The target, a ribonuclease HI family protein from Vagococcus: MLKIYIDASTKGNPGPSGLGLLYIIDDQQVQMALPASVMSNHEAEFLALQTALEFAIEKNWHHQTTYVYSDSKVVVQTIDKQYTHNKIFKPYLIKIEHLLQKFPIIFIQWLPEAKNKGADNLARQGLAKKLKQKELL

The starting design, a 70-residue minibinder: QQYYTPFSMRVKDPALKRIAYESRLRELERQIAEARASGDGEWLRELEALLPRFLEELAAYERREARRAQ

Computed backbone of the complex, before any changes:
């Protein structure tokens, strides 16, 4: 079983962003804190989901039952409905739908922010990396 | 008004659907038991809001499978 916790952190809205990806595979953890460009908080959550699925597939971890946890109701509802009117979210939805087809069994589930602290901490670290990059320019 | 916690289930091969429903039910039962034991009232409420929709989807799946077996 693979569990993936995702979150994003954005300074402003829109603003520079960071992604937090926490993978639990057997008894091991893989933690990723990634800088991301200027975007809205909702777009960053979609990017976190897309990036999480891409990396799991690249690592060949996707051949098992997978649970993805997000504290973004917008993201989880959009995936559940398989549609969006939002021009910014639509390219993410299209890509995410293709990625989901590669998993034998995958669940995308909402959880409260208080239960997602590991991914939140990583997202804040990713944002800090982005802000440091801007300081050096 | 019925409260709803968003989730999505995706299954690549229809032959895996029963396995997927059973996995989700076991995981949901485990999560509810853990939330009760730890006193996590907000998480428990969200899990219990998810349960009616999941059970309705499972029942609909079982009805379709029963019709195919006829």
């Amino acid at each position: 079983m693979l569990k993936i916790y995702i979150d994003a952190s954005t300074k402003g809205n829109p603003g520079p962003s960071g992604l937090g990806l926490l993978y639990i595979i057997d008894d091991q953890q893989v933690q990723m804190a990634l800088p991301a460009s200027v975007m809205s908080n909702h777009e960053a959550e979609f990017l976190a989901l897309q990036t999480a699925l891409e990396f799991a597939i690249e690592k060949n971890w996707h051949h098992q039952t997978t649970y993805v946890y997000s504290d973004s109701k917008v993201v989880v509802q959009t995936i559940d409905k398989q549609y969006t009117h939002n021009k910014i979210f639509k390219p993410y939805l299209i890509k995410i739908e293709h990625l989901l087809q590669k998993f034998p069994i995958i669940f995308i589930q909402w959880l409260p922010e208080a239960k997602n602290k590991g991914a939140d901490n990583l997202a804040r670290q990713g944002l800090a990396k982005k802000l440091k990059q801007k300081e050096l320019l | 008004q019925q409260y709803y916690t968003p989730f999505s289930m995706r299954v690549k091969d229809p032959a895996l659907k029963r396995i997927a429903y059973e996995s989700r039910l076991r995981e949901l039962e485990r999560q509810i038991a853990e939330a009760r034991a730890s006193g996590d009232g907000e998480w428990l409420r969200e899990l219990e809001a998810l349960l009616p929709r999941f059970l309705e989807e499972l029942a609909a799946y079982e009805r379709r499978e029963a019709r195919r077996a006829q």

The site centers on the target's strand from Ile105 to Trp110, with neighboring strands and helices on either side. The binder meets it with a short strand, two helices and their adjoining loops. All structures and binding effects here, however plausible, are computed rather than measured.

## Glutamate at position 10

The binder's Arg10 forms a salt bridge with the target's Glu97, hydrogen-bonds to the backbones of Ile79 and Ile106, and rests against Gln82, Leu100 and Ile106. Would Arg10→Glu be an upgrade for binding?

No, it is a large predicted downgrade. Only the Leu100 and Ile106 contacts survive, and putting a negative charge near Glu97 probably turns attraction into repulsion.

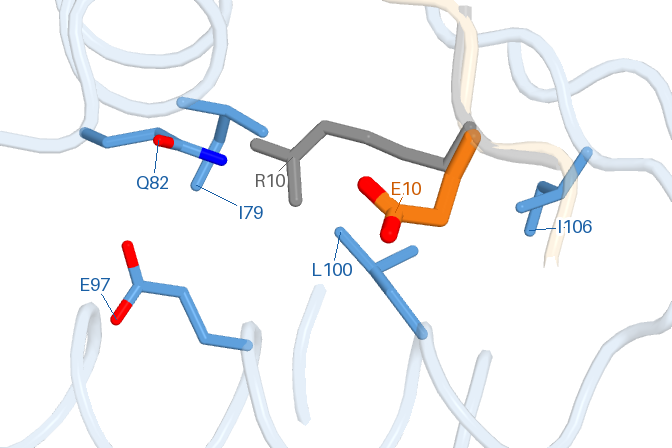
Arg10→Glu near the target's Ile79, Glu97 and Ile106, with the old side chain gray, the new one orange and target residues blue. Dashes in these pictures mark polar contacts in a single prediction; the description keeps to bonds found in a majority of the models.

## Glycine at position 40

Asp40, in a binder loop, forms a salt bridge with the target's Lys115. What is Asp40→Gly likely to do to binding?

Likely nothing. Glycine makes no lasting contact, which suggests the bridge is worth little, as is common for charge pairs exposed to water.

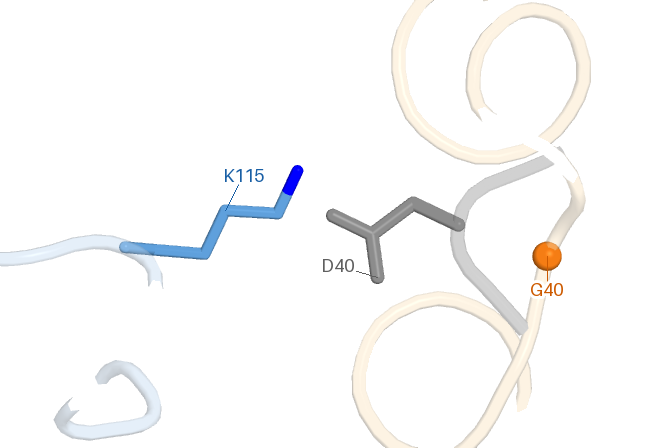
Asp40→Gly beside the target's Lys115.

## Aspartate at position 42

Glu42, in the binder's second helix, just grazes the target's Pro112. Does Glu42→Asp compromise recognition?

No, predicted recognition is about the same. The shorter side chain falls out of contact, but there seems to have been little to lose.

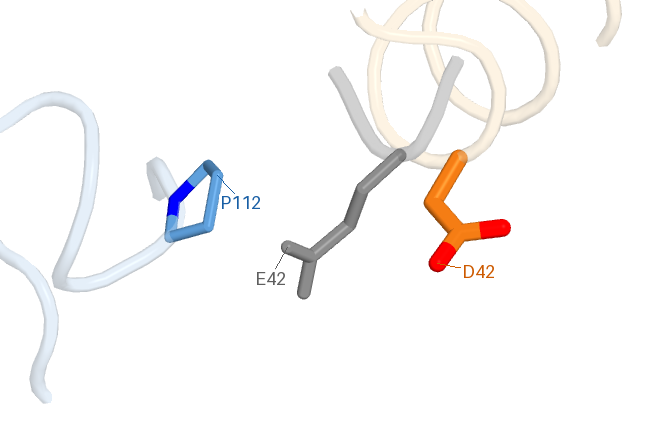
Glu42→Asp near the target's Pro112.

## Phenylalanine at position 47

In the same helix, Leu47 brushes the target's Gln109. If we ordered Leu47→Phe, should we expect better or worse binding?

Worse, by the prediction. The ring settles against Gln109, but the binder's Trp43 loses touch with the target's Leu111, among other shifts. The added bulk may disturb how the helix sits.

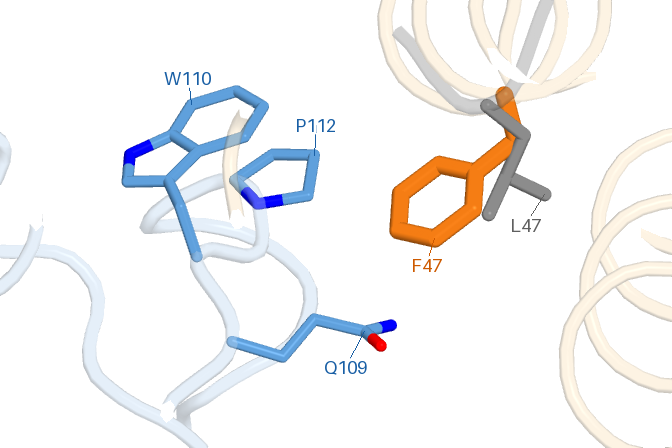
Leu47→Phe with the target's Gln109, Trp110 and Pro112.

## Valine at position 5

Thr5, in the loop before the binder's strand, lies against the target's Trp110. Is Thr5→Val affinity-enhancing, affinity-reducing or neutral?

It is predicted to enhance affinity, and this variant becomes the best design so far. Valine touches both Trp110 and Gln109. It keeps threonine's shape but trades a hydroxyl for a methyl, which probably suits the greasy face of the tryptophan ring.

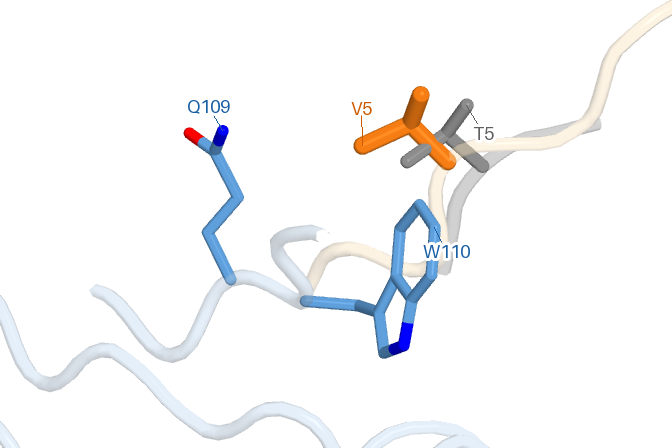
Thr5→Val against the target's Gln109 and Trp110.

## Arginine at position 12

The binder's Lys12 leans on the target's Pro104, and their backbones share a hydrogen bond. Suppose someone swapped in Lys12→Arg: would that be an upgrade?

No, the prediction is more of a wash. Arginine keeps both contacts and adds a hydrogen bond to the backbone of the target's Lys102, perhaps one that water could supply equally well.

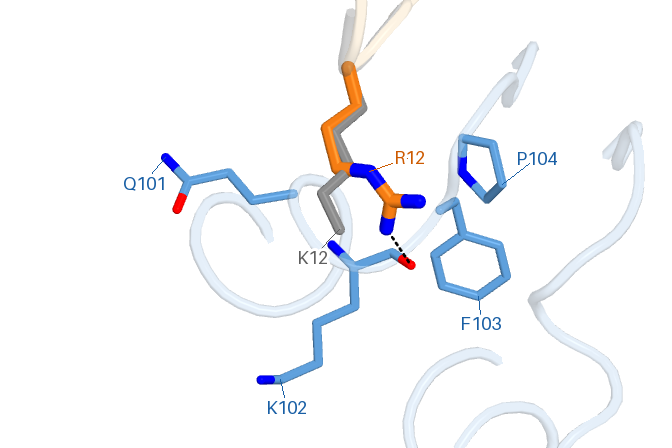
Lys12→Arg alongside the target's Lys102 and Pro104.

## Serine at position 31

With Val5 in place, Gln31 in the binder's first helix only lightly touches the target's Tyr69 and Gln109. What is Gln31→Ser likely to do to binding?

Likely diminish it. Serine holds no target contact, and the binder's Val5 loses Gln109 while its Pro6 loses Lys73. Glutamine's longer reach may help seat the binder.

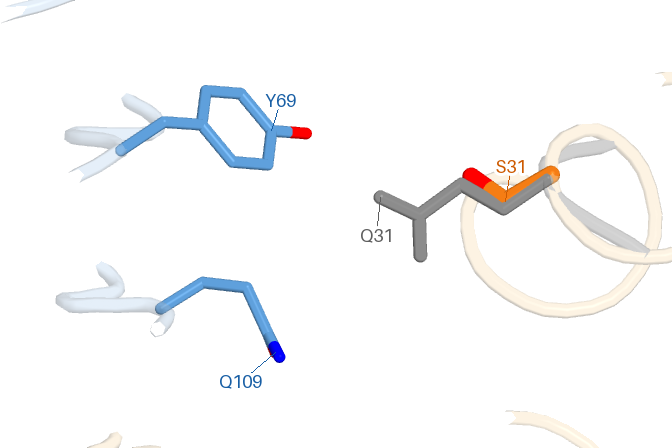
Gln31→Ser near the target's Tyr69 and Gln109.

## Aspartate at position 8

Ser8, in the binder's strand, sits against the target's Asp80 and pairs backbone to backbone with Ile108. Does Ser8→Asp compromise recognition?

Yes, predicted recognition suffers badly. Aspartate keeps neither contact, and the binder's Val5 comes away from Gln109 and Trp110. Repulsion from Asp80 probably pries the strand out of place.

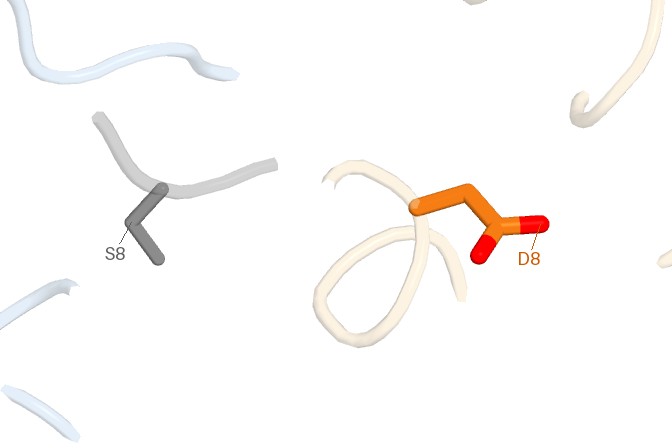
Ser8→Asp, with the old binder laid onto the new pose and no target residue close enough to draw.

## Leucine at position 10

The binder's Arg10 still combines polar links to the target's Glu97 and Ile79 with packing on Gln82, Leu100 and Ile106. Would Arg10→Leu bind better or worse than the best design so far?

Worse; predicted binding drops. Leucine retains the same contacts glutamate did, with Leu100 and Ile106. Since an uncharged replacement also loses ground, arginine's long reach and positive, hydrogen-bonding tip appear valuable in themselves.

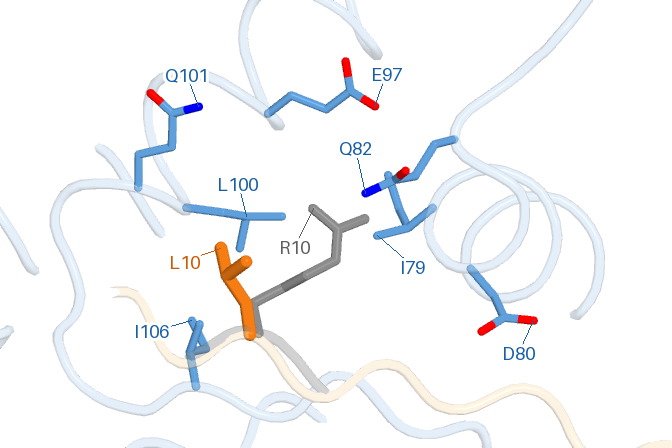
Arg10→Leu near the target's Ile79, Glu97, Leu100 and Ile106.

## Arginine at position 20

Ala20, in the binder's first helix, nestles against the target's Ile105. Does Ala20→Arg enhance affinity, reduce it or leave it alone?

Predicted affinity falls sharply. The complex no longer settles into a reliable arrangement, so there are no new contacts to trust. A long, charged side chain probably cannot fit where a methyl group meets a hydrophobic surface.

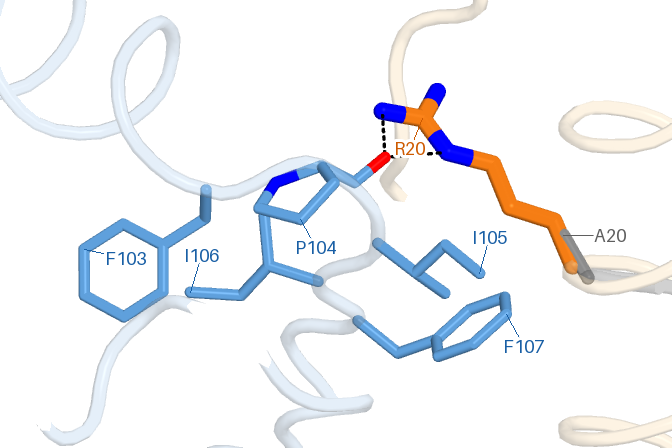
Ala20→Arg by the target's Pro104, Ile105 and Phe107.

## Serine at position 4

The binder's Tyr4 skims the target's Lys73, Gln77, Asp80 and Trp110. Would swapping in Tyr4→Ser be an upgrade?

No, predicted binding hardly moves. Serine keeps only faint contact with Lys73 and Trp110, so the aromatic ring apparently contributes little.

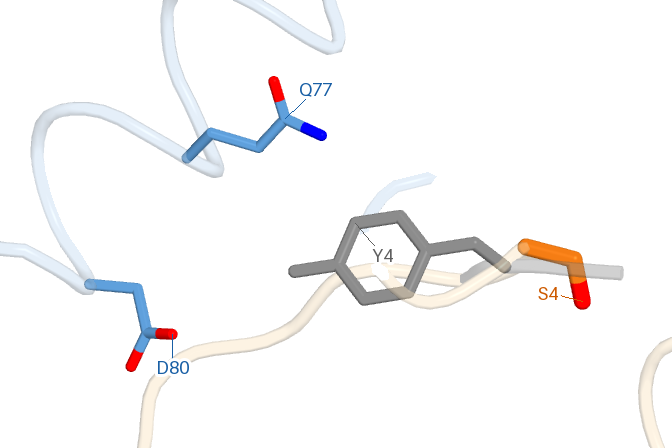
Tyr4→Ser near the target's Gln77 and Asp80.

## Glutamate at position 52

Pro52 lies within the binder's second helix and makes no sustained contact with the target. What is Pro52→Glu likely to do to binding?

Likely enhance it, and this variant becomes the best design so far. Glutamate also stays clear of the target, though the binder's Gln31 regains a hydrogen bond to Tyr69. Local contacts don't explain the gain. Proline lacks the backbone NH that a helix uses for hydrogen bonding, so replacing it may steady the binder's fold.

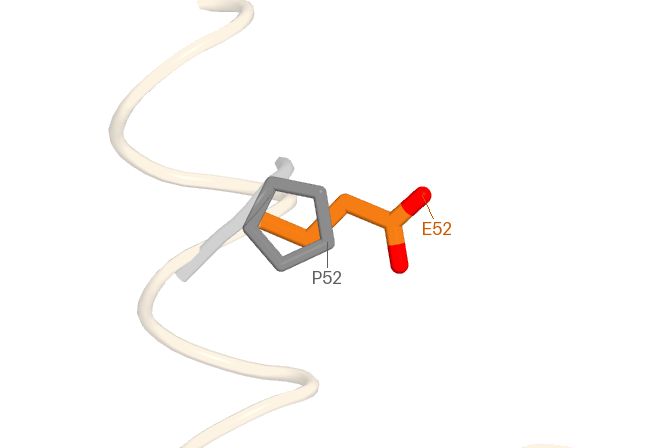
Pro52→Glu, with no target residue close enough to draw.

## Methionine at position 46

On the binder now carrying Val5 and Glu52, Glu46 makes only glancing contact with the target's Trp110. Does Glu46→Met compromise recognition?

No, it is predicted to be unaffected. Flexible methionine lies against Trp110, but the extra contact brings no evident benefit.

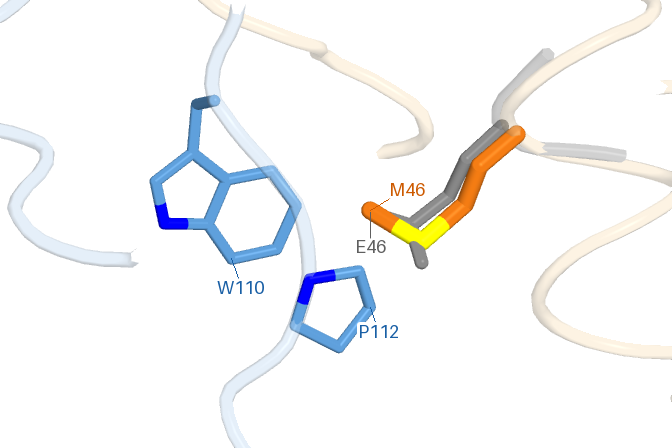
Glu46→Met beside the target's Trp110 and Pro112.

## Phenylalanine at position 46

The binder keeps Glu46, at the fringe of the target's Trp110. Should we expect Glu46→Phe to bind better or worse?

Worse, according to the prediction. Phenylalanine reaches Trp110, but the binder's Pro6 loses its backbone hydrogen bond to that residue, and its Phe7 loses Gln109. A rigid ring may crowd the strand pairing where methionine can bend aside.

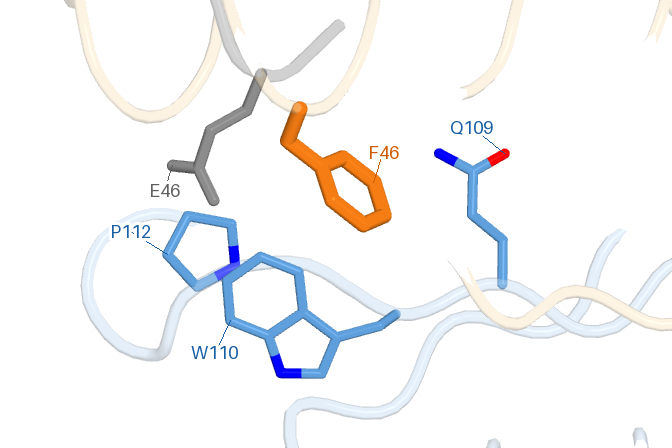
Glu46→Phe with the target's Gln109, Trp110 and Pro112.

## Tyrosine at position 7

Phe7, in the binder's strand, lies across the target's Phe107 and Gln109. Is Phe7→Tyr affinity-enhancing, affinity-reducing or neutral?

Neutral, as modelled. Tyrosine keeps Gln109 and gives up Phe107, while the binder's Tyr4 and Ser8 pick up Gln77 and Ile79. These small shifts may cancel.

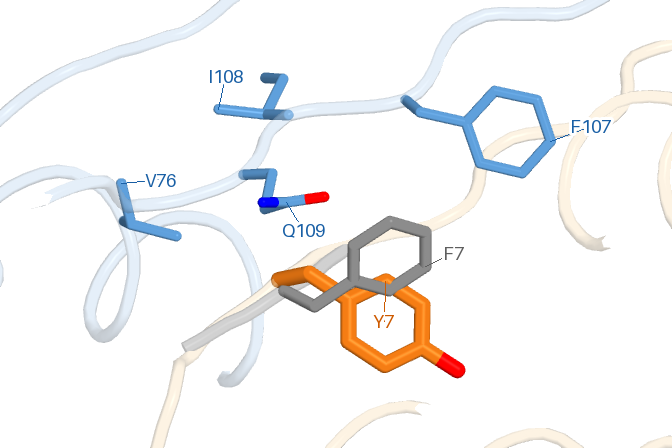
Phe7→Tyr near the target's Phe107 and Gln109.

## Methionine at position 16

Leu16, in the binder's first helix, covers the target's Pro104 and Ile105. Suppose we tried Leu16→Met: would it be an upgrade?

No, it is expected to be a wash. Methionine lets go of Pro104 but stays on Ile105, so a similarly sized hydrophobic side chain seems sufficient.

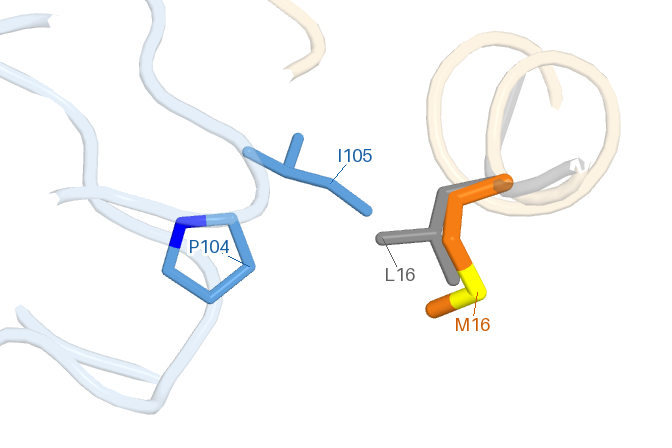
Leu16→Met against the target's Pro104 and Ile105.

## Proline at position 5

The binder's Val5 rests on the target's Gln109 and Trp110. What is Val5→Pro likely to do to binding?

Likely nothing. Proline keeps only Trp110, while elsewhere the binder's Arg53 regains a salt bridge with Asp80. This fits the idea that valine's advantage over threonine comes from a nonpolar surface beside the tryptophan, which proline also offers.

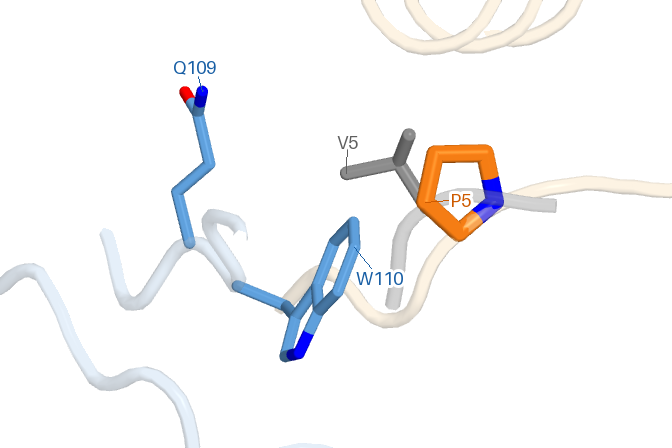
Val5→Pro beside the target's Gln109 and Trp110.

## Lysine at position 4

In the best design so far, Tyr4 has only slight contact with the target's Lys73 and Gln77. Does Tyr4→Lys compromise recognition?

No, predicted recognition holds steady. Lysine gains a backbone hydrogen bond with Lys73, but as with serine, the choice of side chain seems to matter little.

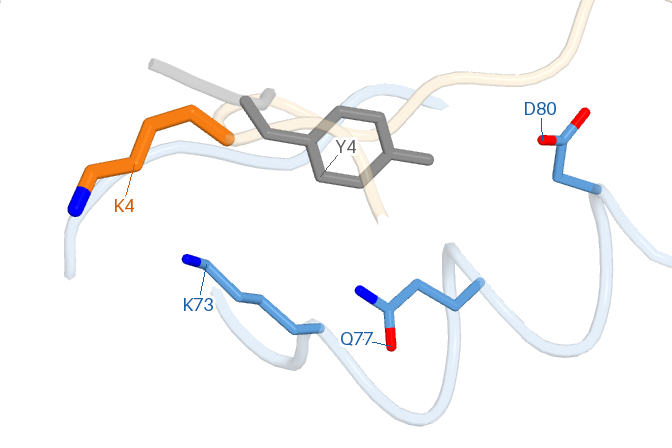
Tyr4→Lys near the target's Lys73, Gln77 and Asp80.

## What this target wants

The best design overall carries Thr5→Val + Pro52→Glu and is predicted to bind better than the starting design: QQYYVPFSMRVKDPALKRIAYESRLRELERQIAEARASGDGEWLRELEALLERFLEELAAYERREARRAQ

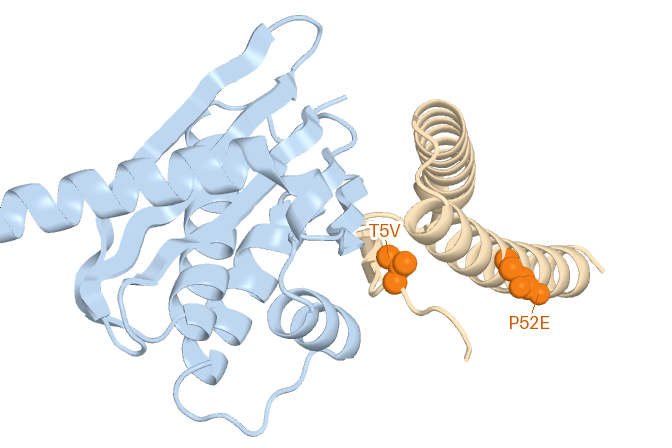
The final complex, with the target pale blue, the binder pale orange and the side chains that differ from the start as orange spheres.

The predictions favor a binder that pairs with the target's strand, through backbone hydrogen bonds from binder positions 6, 8, 10 and 12 to Trp110, Ile108, Ile106 and Pro104. Along that stretch, they favor nonpolar valine or proline at 5, small uncharged serine at 8, and arginine at 10 to reach the target's Glu97. Either phenylalanine or tyrosine serves at 7.

In the binder's first helix, they favor alanine at 20 and leucine or methionine at 16, both against the target's Ile105, and glutamine over serine at 31. In the second helix, glutamate is preferred to proline at 52, even though it lies away from the target. Binder positions 4, 12, 40 and 42 tolerate the replacements tried.

The predictions weigh most heavily against negative charge at binder positions 8 and 10, which face the target's Asp80 and Glu97, and against a long, charged side chain at 20. They also disfavor phenylalanine at 46 and 47, where a new contact comes at the cost of existing ones.